# Shaping a minibinder for a GreA/GreB family protein

The target is a Rhodospirillales protein containing the C-terminal domain of the GreA/GreB transcription elongation factors. The site is made mostly of loops, with short pieces of helix and strand, and it mixes acidic and nonpolar side chains.

Target sequence: MSRAFVREPDGSEPPEPPAERPVPPGPNPVTPEGLARIEAALAALRALEAPDPLQRRDLHYWQQRRASAQPTPPPEGSAVGFGSWVTVAGLGPAPRRLRIVGEDEADPAAGLIGWRAPLAVALEGAEAGDEVEGPGGRPVTVLGVRNGAAD

The starting design is a 75-residue minibinder: RRRRRRRRARTPAGRRRERRFLLARFRRRLLARFGPEVAAEAGRQLAEASETYDDAELERLFRRLFDAYERKKNA

Here is the predicted structure of the unmutated complex.
């Protein structure tokens, strides 16, 4: 009964340590709303006096996200790019309004699609009237594009 | 349907559409590797060149820009 081996249970006897939270590699473009969300998450975690291991993991994540965040305005023309609002047909029974956003702001249920997601990739460069390949190979039609420069 | 799509691709409007998507793909690759400032600047150069360059010339320009930024990033 070798006990040195049993000493390993120190790492496994309490609840499992929090899963690592990978930091997405590469550039981190953000909308103004996305930047505000990152800053709020970071500020909340920095206010903790004795963060637990899960909170420390998340603090590291948000520190990295804030450090890499690059405010990225939408394109000046009429084509879809980062930060564009896009109205599409073909994702469901009614037209949907989407926005291409940073990875931390993504919320598909709310129409906020991450800039690396396949639909965002397919939409980039499209203008109103264009058709692109959507989920499952189904056509998605761009009905309208709103870029900040046009306001 | 499929015929109309092929005809649009062979028309001036269809070629402009294809060019727009090509430029968007170049810009996206620059963004993914070098971030938004590089993507905006190099993207402008590619868009300006696209008024007179064909697709092969644009691809060569993109490659040269990409490699130049890669060297600066690694320097």
């Amino acid at each position: 009964m070798s006990r040195a081996f049993v000493r390993e249970p120190d790492g496994s006897e309490p609840p499992e340590p929090p899963a690592e939270r990978p930091v997405p590699p590469g550039p981190n473009p953000v909308t103004p709303e996305g930047l505000a969300r990152i800053e709020a998450a970071l500020a909340a975690l920095r206010a903790l006096e004795a963060p637990d291991p899960l909170q420390r993991r998340d603090l590291h994540y948000w520190q990295q996200r804030r450090a890499s965040a690059q405010p990225t305005p939408p394109p000046e023309g009429s084509a879809v790019g980062f930060g564009s609002w896009v109205t599409v047909a073909g994702l469901g029974p009614a037209p949907r309004r989407l926005r291409i956003v940073g990875e931390d702001e993504a919320d598909p249920a709310a129409g906020l699609i991450g800039w690396r997601a396949p639909l965002a990739v397919a939409l980039e460069g499209a203008e109103a009237g264009d058709e692109v390949e959507g989920p499952g190979g189904r056509p998605v039609t761009v009905l309208g594009v709103r870029n900040g420069a046009a306001d | 349907r499929r015929r109309r799509r092929r005809r649009r691709a062979r028309t001036p409007a269809g070629r402009r559409r294809e060019r727009r998507f090509l430029l968007a793909r170049f810009r996206r690759r620059l963004l993914a590797r070098f971030g938004p400032e590089v993507a905006a600047e190099a993207g402008r150069q590619l868009a300006e060149a696209s008024e007179t360059y064909d697709d092969a010339e644009l691809e060569r320009l993109f490659r040269r820009l990409f490699d130049a930024y890669e060297r600066k990033k690694n320097a």

The binder's first helix lies along target Trp115, Val121 and the stretch from Glu124 to Val132, while its second helix reaches target Gln70 and Thr72. All structures and affinity judgments here are computed, and none has been checked by experiment. Each variant is built from the current lead, initially the starting design, and compared with it.

## 1. F21R

Q: Binder Phe21 rests against target Glu124, Gly125, Ala126, Asp130 and Val132. What does arginine do among these neighbors?

A: Predicted affinity is far lower, and no reliable binding arrangement emerges. Despite the nearby acids, this spot probably needs a nonpolar ring against target Ala126 and Val132.

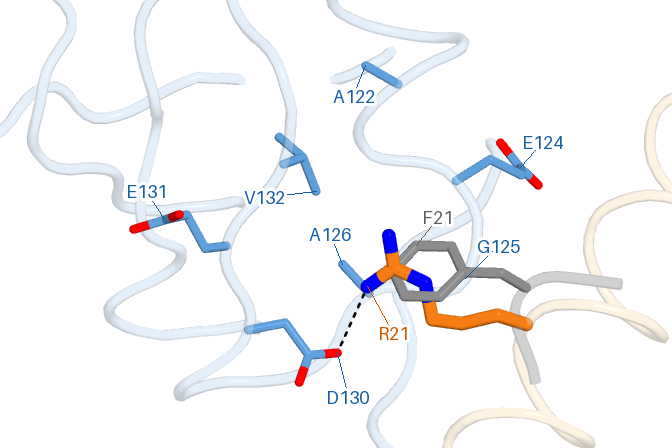
F21R, with the old side chain gray, the new one orange and target residues, including Gly125, Ala126 and Val132, blue. The close-ups each come from a single predicted structure, whose polar contacts are dashed; a bond that most other predictions lack is treated as absent in the text.

## 2. A32E

Q: Binder Ala32 touches target Trp115. How does the longer, negatively charged glutamate compare?

A: It gives higher predicted affinity, and A32E is carried forward. Glu32 also lies against target Trp115 and gains no salt bridge, so its extra carbons may simply cover the ring better.

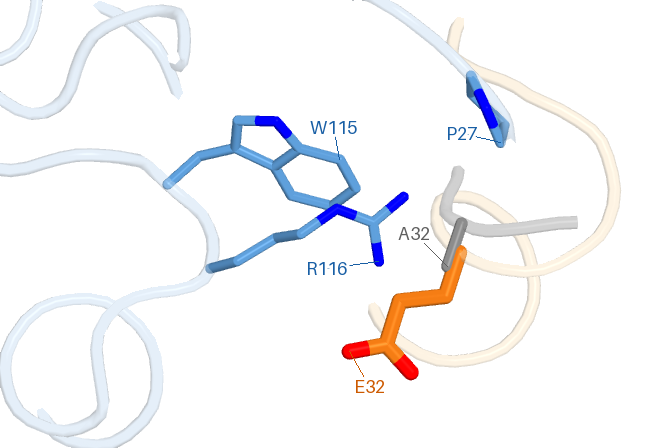
A32E beside target Pro27, Trp115 and Arg116.

## 3. F21R

Q: With Glu32 in the binder, its Phe21 contacts target Gly125, Ala126, Asp130 and Val132. How does arginine fare in this setting?

A: Predicted affinity is again much lower. Arg21 touches only target Gly125. Binder Arg20 picks up target Ala79, but binder Arg17 loses its hydrogen bond to the backbone of target Glu131, suggesting that the ring also helps position its neighbors.

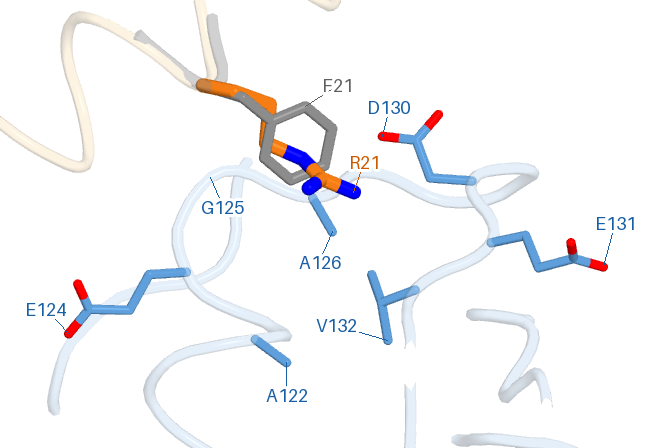
F21R near target Gly125, Ala126, Asp130 and Val132.

## 4. R20Y

Q: Binder Arg20 forms salt bridges with target Glu127 and Asp130 and hydrogen-bonds to the backbone of Gly125. What happens with tyrosine here?

A: The variant has far lower predicted affinity and cannot be placed on the target with confidence. Neutral tyrosine cannot form salt bridges, which is the likely cause.

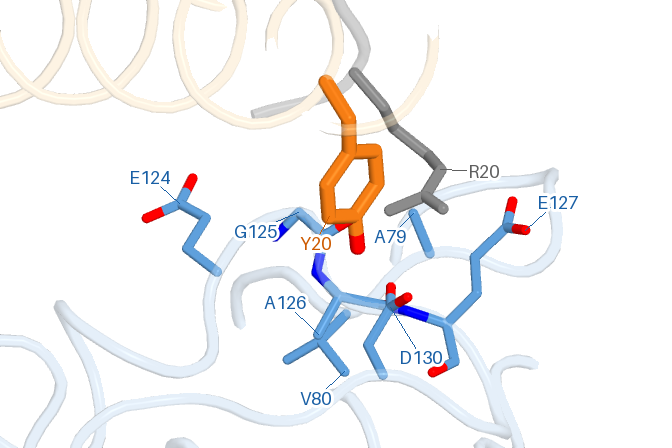
R20Y laid onto the earlier design's pose, with target Gly125, Glu127 and Asp130.

## 5. E32V

Q: Binder Glu32 lies against target Trp115. What follows from substituting compact, branched valine?

A: Predicted affinity is higher, making this variant the current lead. Val32 keeps the same partner, and a nonpolar side chain plausibly suits the tryptophan better than a charged one while offering more surface than alanine.

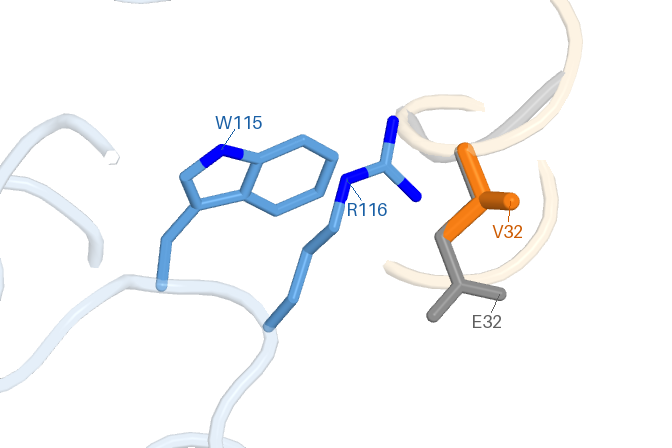
E32V with target Trp115 and Arg116.

## 6. R17K

Q: Binder Arg17 makes a salt bridge to target Asp130 and a hydrogen bond to the backbone of Glu131. How does lysine compare?

A: Predicted affinity is about the same, so the current lead keeps arginine. Lys17 touches target Asp130 without either bond, and binder Phe21 loses contact with that aspartate. A positive charge near the acid may be enough.

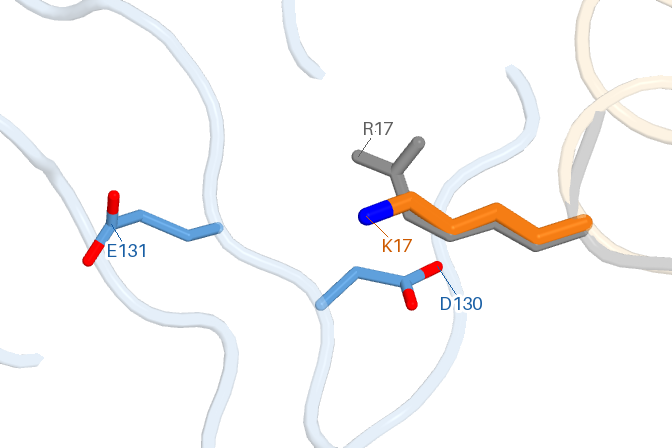
R17K next to target Asp130 and Glu131.

## 7. F21R

Q: The binder now carries Val32, and its Phe21 still covers target Gly125, Ala126, Asp130 and Val132. What does arginine give here?

A: Once more, predicted affinity is far lower, with no dependable placement. The same result in three backgrounds suggests that the need for the ring is independent of binder position 32.

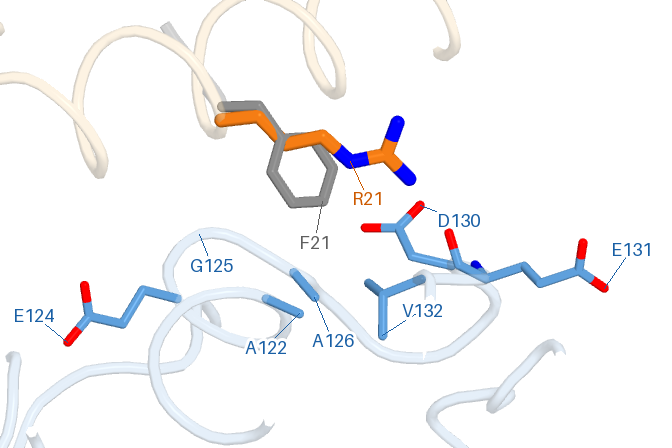
F21R laid onto the earlier design's pose, with target Gly125, Ala126, Asp130 and Val132.

## 8. V32W

Q: Binder Val32 contacts target Trp115. What if that tryptophan faces another tryptophan?

A: The result is much lower predicted affinity, although Trp32 reaches target Arg116 as well as Trp115, and binder Ala24 gains contact with target Glu124. These contacts do not explain the loss; the ring may be too bulky to fit comfortably.

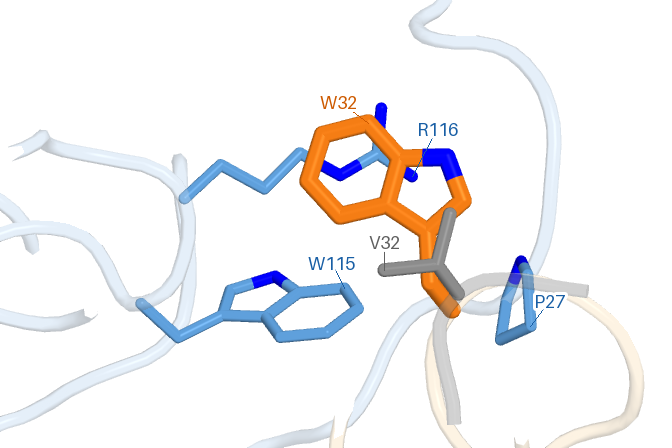
V32W alongside target Pro27, Trp115 and Arg116.

## 9. R17Y

Q: Binder Arg17 engages target Asp130 and the backbone of Glu131. How does an aromatic tyrosine perform in its place?

A: Predicted affinity is far lower. The binder sits differently, and Tyr17 makes no consistent contact with the target. Since lysine is tolerated, the missing positive charge is a likely cause.

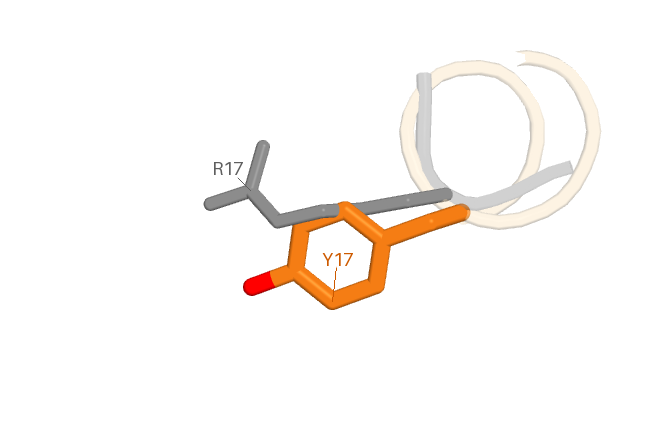
R17Y with the two binders superimposed.

## 10. R28T

Q: Binder Arg28 lies against target Trp115 and Val121, hydrogen-bonds to the Trp115 backbone and forms a salt bridge with Glu124. What does threonine do there?

A: It leaves predicted affinity much lower and the binding arrangement uncertain. Short and uncharged, threonine probably cannot span these partners.

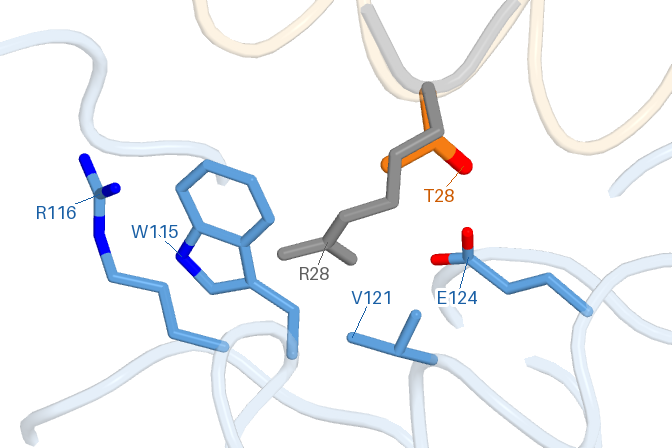
R28T laid onto the earlier design's pose, with target Trp115, Val121 and Glu124.

## 11. A24G

Q: Binder Ala24 only grazes target Glu124 and Gly125. What comes of removing its methyl group?

A: Predicted affinity is far lower, and no convincing complex forms. Such light contact hardly explains this. Glycine's flexibility may destabilize the helix between binder Phe21 and Arg28.

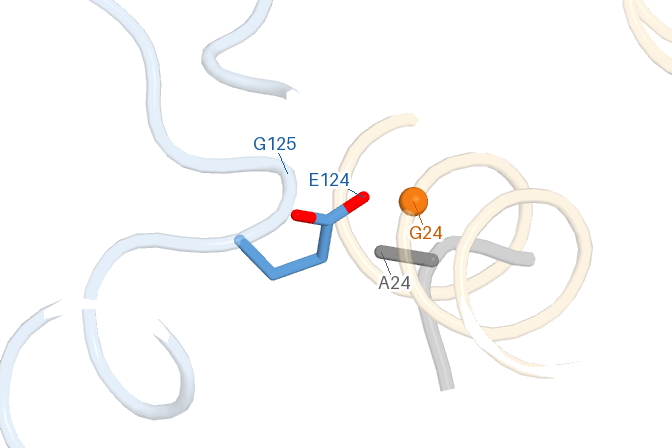
A24G opposite target Glu124 and Gly125.

## 12. R17N

Q: Binder Arg17 reaches target Asp130 and the Glu131 backbone. How does asparagine, also a hydrogen-bond donor, compare?

A: This variant has far lower predicted affinity and no trustworthy placement. Taken with lysine and tyrosine, it points to a need for a long, positively charged side chain.

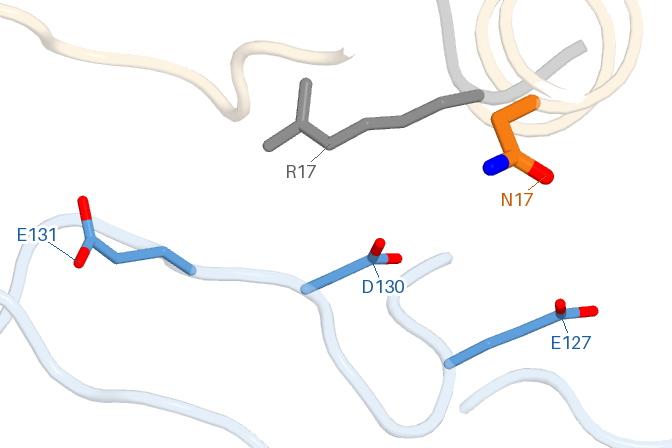
R17N near target Glu127, Asp130 and Glu131.

## 13. R25F

Q: Binder Arg25 sits in the first helix without any lasting target contact. What happens when it becomes phenylalanine?

A: Predicted affinity is much lower, and the binder's position becomes uncertain. Direct contacts offer no explanation, though the arginine might help through longer-range attraction to the acidic site.

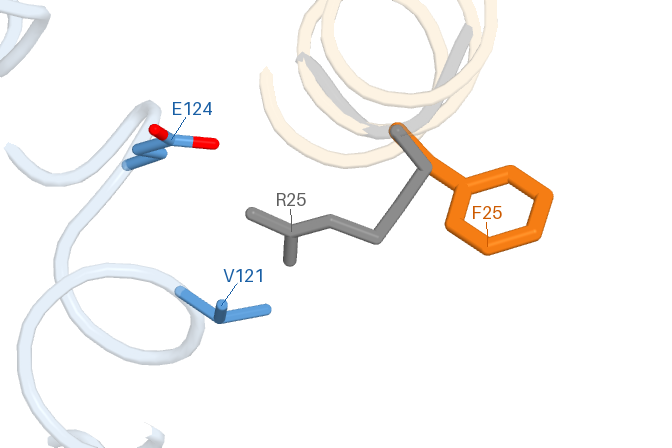
R25F laid onto the earlier design's pose, with target Val121 and Glu124.

## 14. R28K

Q: Binder Arg28 links target Trp115, Val121 and Glu124. What is the effect of lysine, which has the same charge?

A: Predicted affinity is far lower. The binder shifts, and Lys28 leaves target Trp115, touching Val121, Ala122 and Glu124 and hydrogen-bonding to the Ala122 backbone. Binder Arg27 and Leu31 gain contact with target Glu124, the former through a salt bridge. However, binder Arg17 loses its bonds to target Asp130 and Glu131, and binder Arg20 its bond to target Gly125. Charge alone apparently cannot keep the helix aligned.

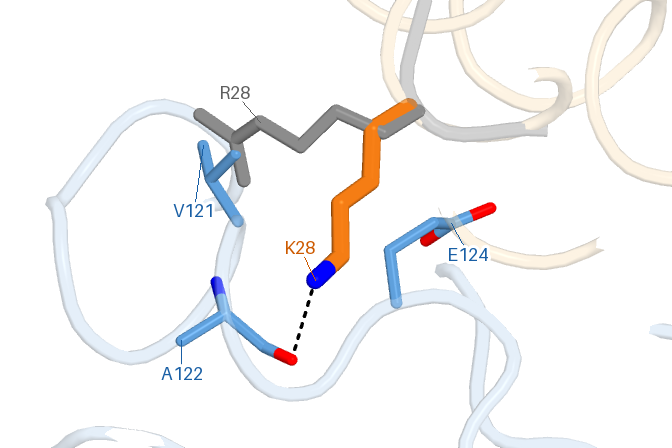
R28K with the binders superimposed, beside target Val121, Ala122 and Glu124.

## 15. R28H

Q: Binder Arg28 brings a flat, nitrogen-rich tip to its contacts with target Trp115, Val121 and Glu124. How does histidine's ring serve?

A: Predicted affinity is lower, though by less than with threonine or lysine. His28 still touches target Trp115 and Val121, and binder Ala24 gains contact with target Glu124. The bond to the target's backbone is gone, and an ordinary hydrogen bond replaces the salt bridge. The preserved packing probably limits the damage.

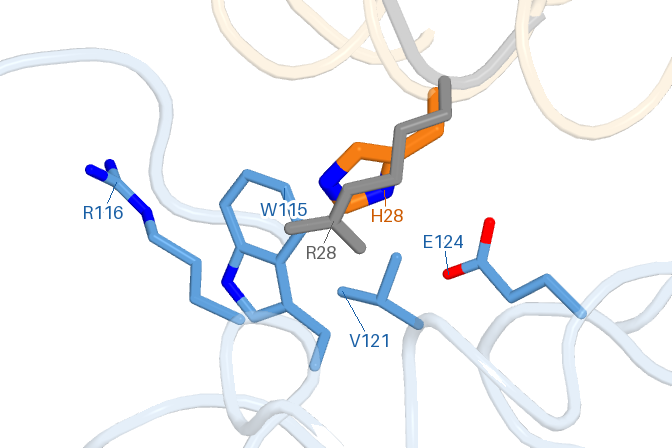
R28H among target Trp115, Val121 and Glu124.

## 16. F34V

Q: Binder Phe34, late in the first helix, just brushes target Pro27. What does the smaller valine change?

A: It brings far lower predicted affinity, with no well-defined complex. The faint contact is an unlikely explanation, and the ring may instead support the binder's own fold.

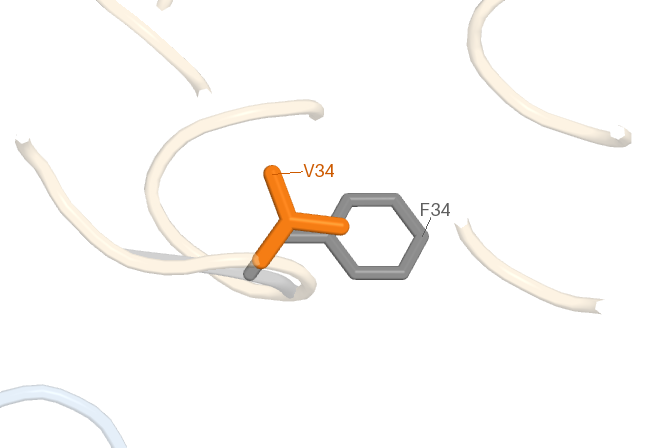
F34V laid onto the earlier design's pose.

## 17. R5Y

Q: Binder Arg5 lies in a loop and has no regular partner on the target. What does tyrosine do here?

A: Predicted affinity is essentially unchanged, and the substitution is not kept. Tyr5 finds no stable partner either, so this position seems to lie outside the interface.

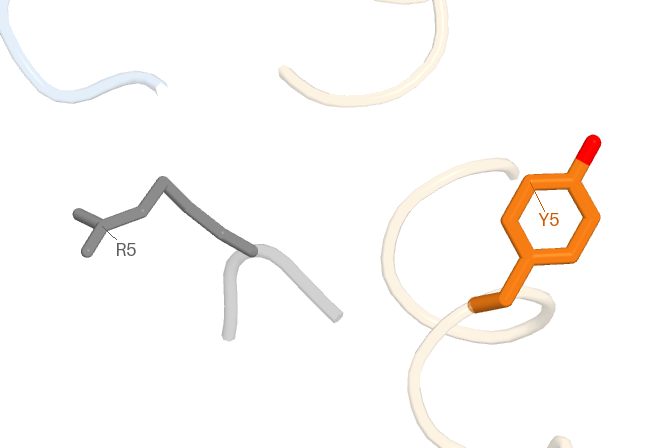
R5Y with the two binders superimposed.

## 18. L31M

Q: Binder Leu31 leans on target Trp115. How does unbranched methionine compare?

A: Predicted affinity is higher, and L31M joins the current lead. Met31 keeps target Trp115 and adds Pro29, while binder Ala24 settles against target Glu124. The longer, flexible side chain probably helps by bridging the two nonpolar rings.

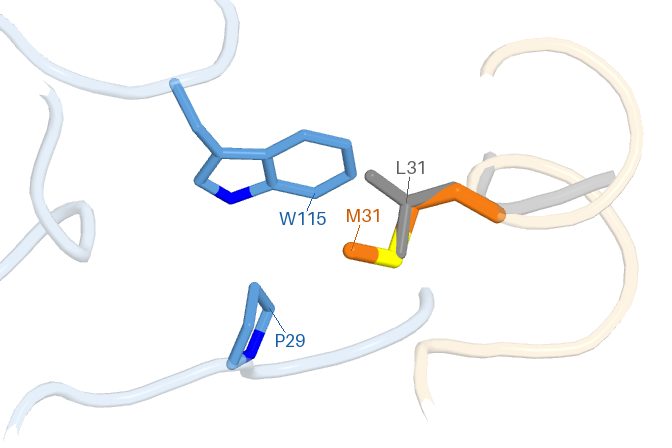
L31M with target Pro29 and Trp115.

## What this target wants from a binder

The best design is L31M+A32V relative to the start, with far higher predicted affinity and a confidently modelled interface.

Final sequence: RRRRRRRRARTPAGRRRERRFLLARFRRRLMVRFGPEVAAEAGRQLAEASETYDDAELERLFRRLFDAYERKKNA

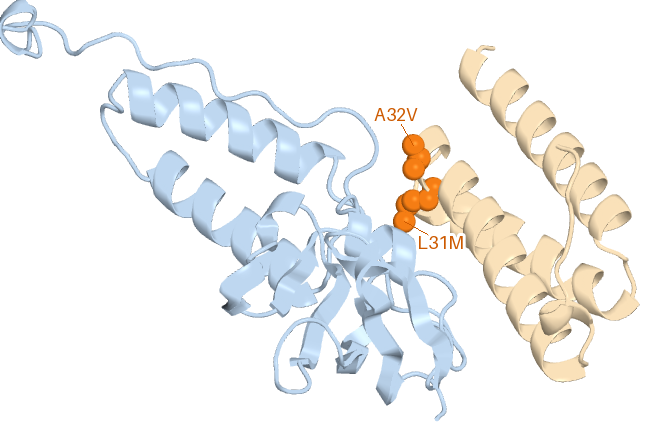
The final complex, with the target pale blue, the binder pale orange and the L31M+A32V side chains as orange spheres.

The predictions favor a helix that combines positive charge with nonpolar packing. Facing target Glu127 and Asp130, they favor arginine at binder position 20 and arginine or lysine at 17. Next to these, binder position 21 does much better with phenylalanine than arginine against target Gly125, Ala126 and Val132. At binder position 28, only arginine among the residues tried combines packing, a bond to the backbone of target Trp115 and a salt bridge to target Glu124.

The predicted gains come around target Trp115, from moderately sized nonpolar side chains: methionine at binder position 31, which also reaches target Pro29, and valine at 32. Binder Pro36 touches target Gln70 and Thr72, but no variant tests it.

In the binder, the predictions argue against neutral replacements for the interface arginines, lysine at 28, tryptophan at 32 and glycine at 24. They also favor keeping binder Arg25 and Phe34, since a residue with little or no target contact is not necessarily free to change.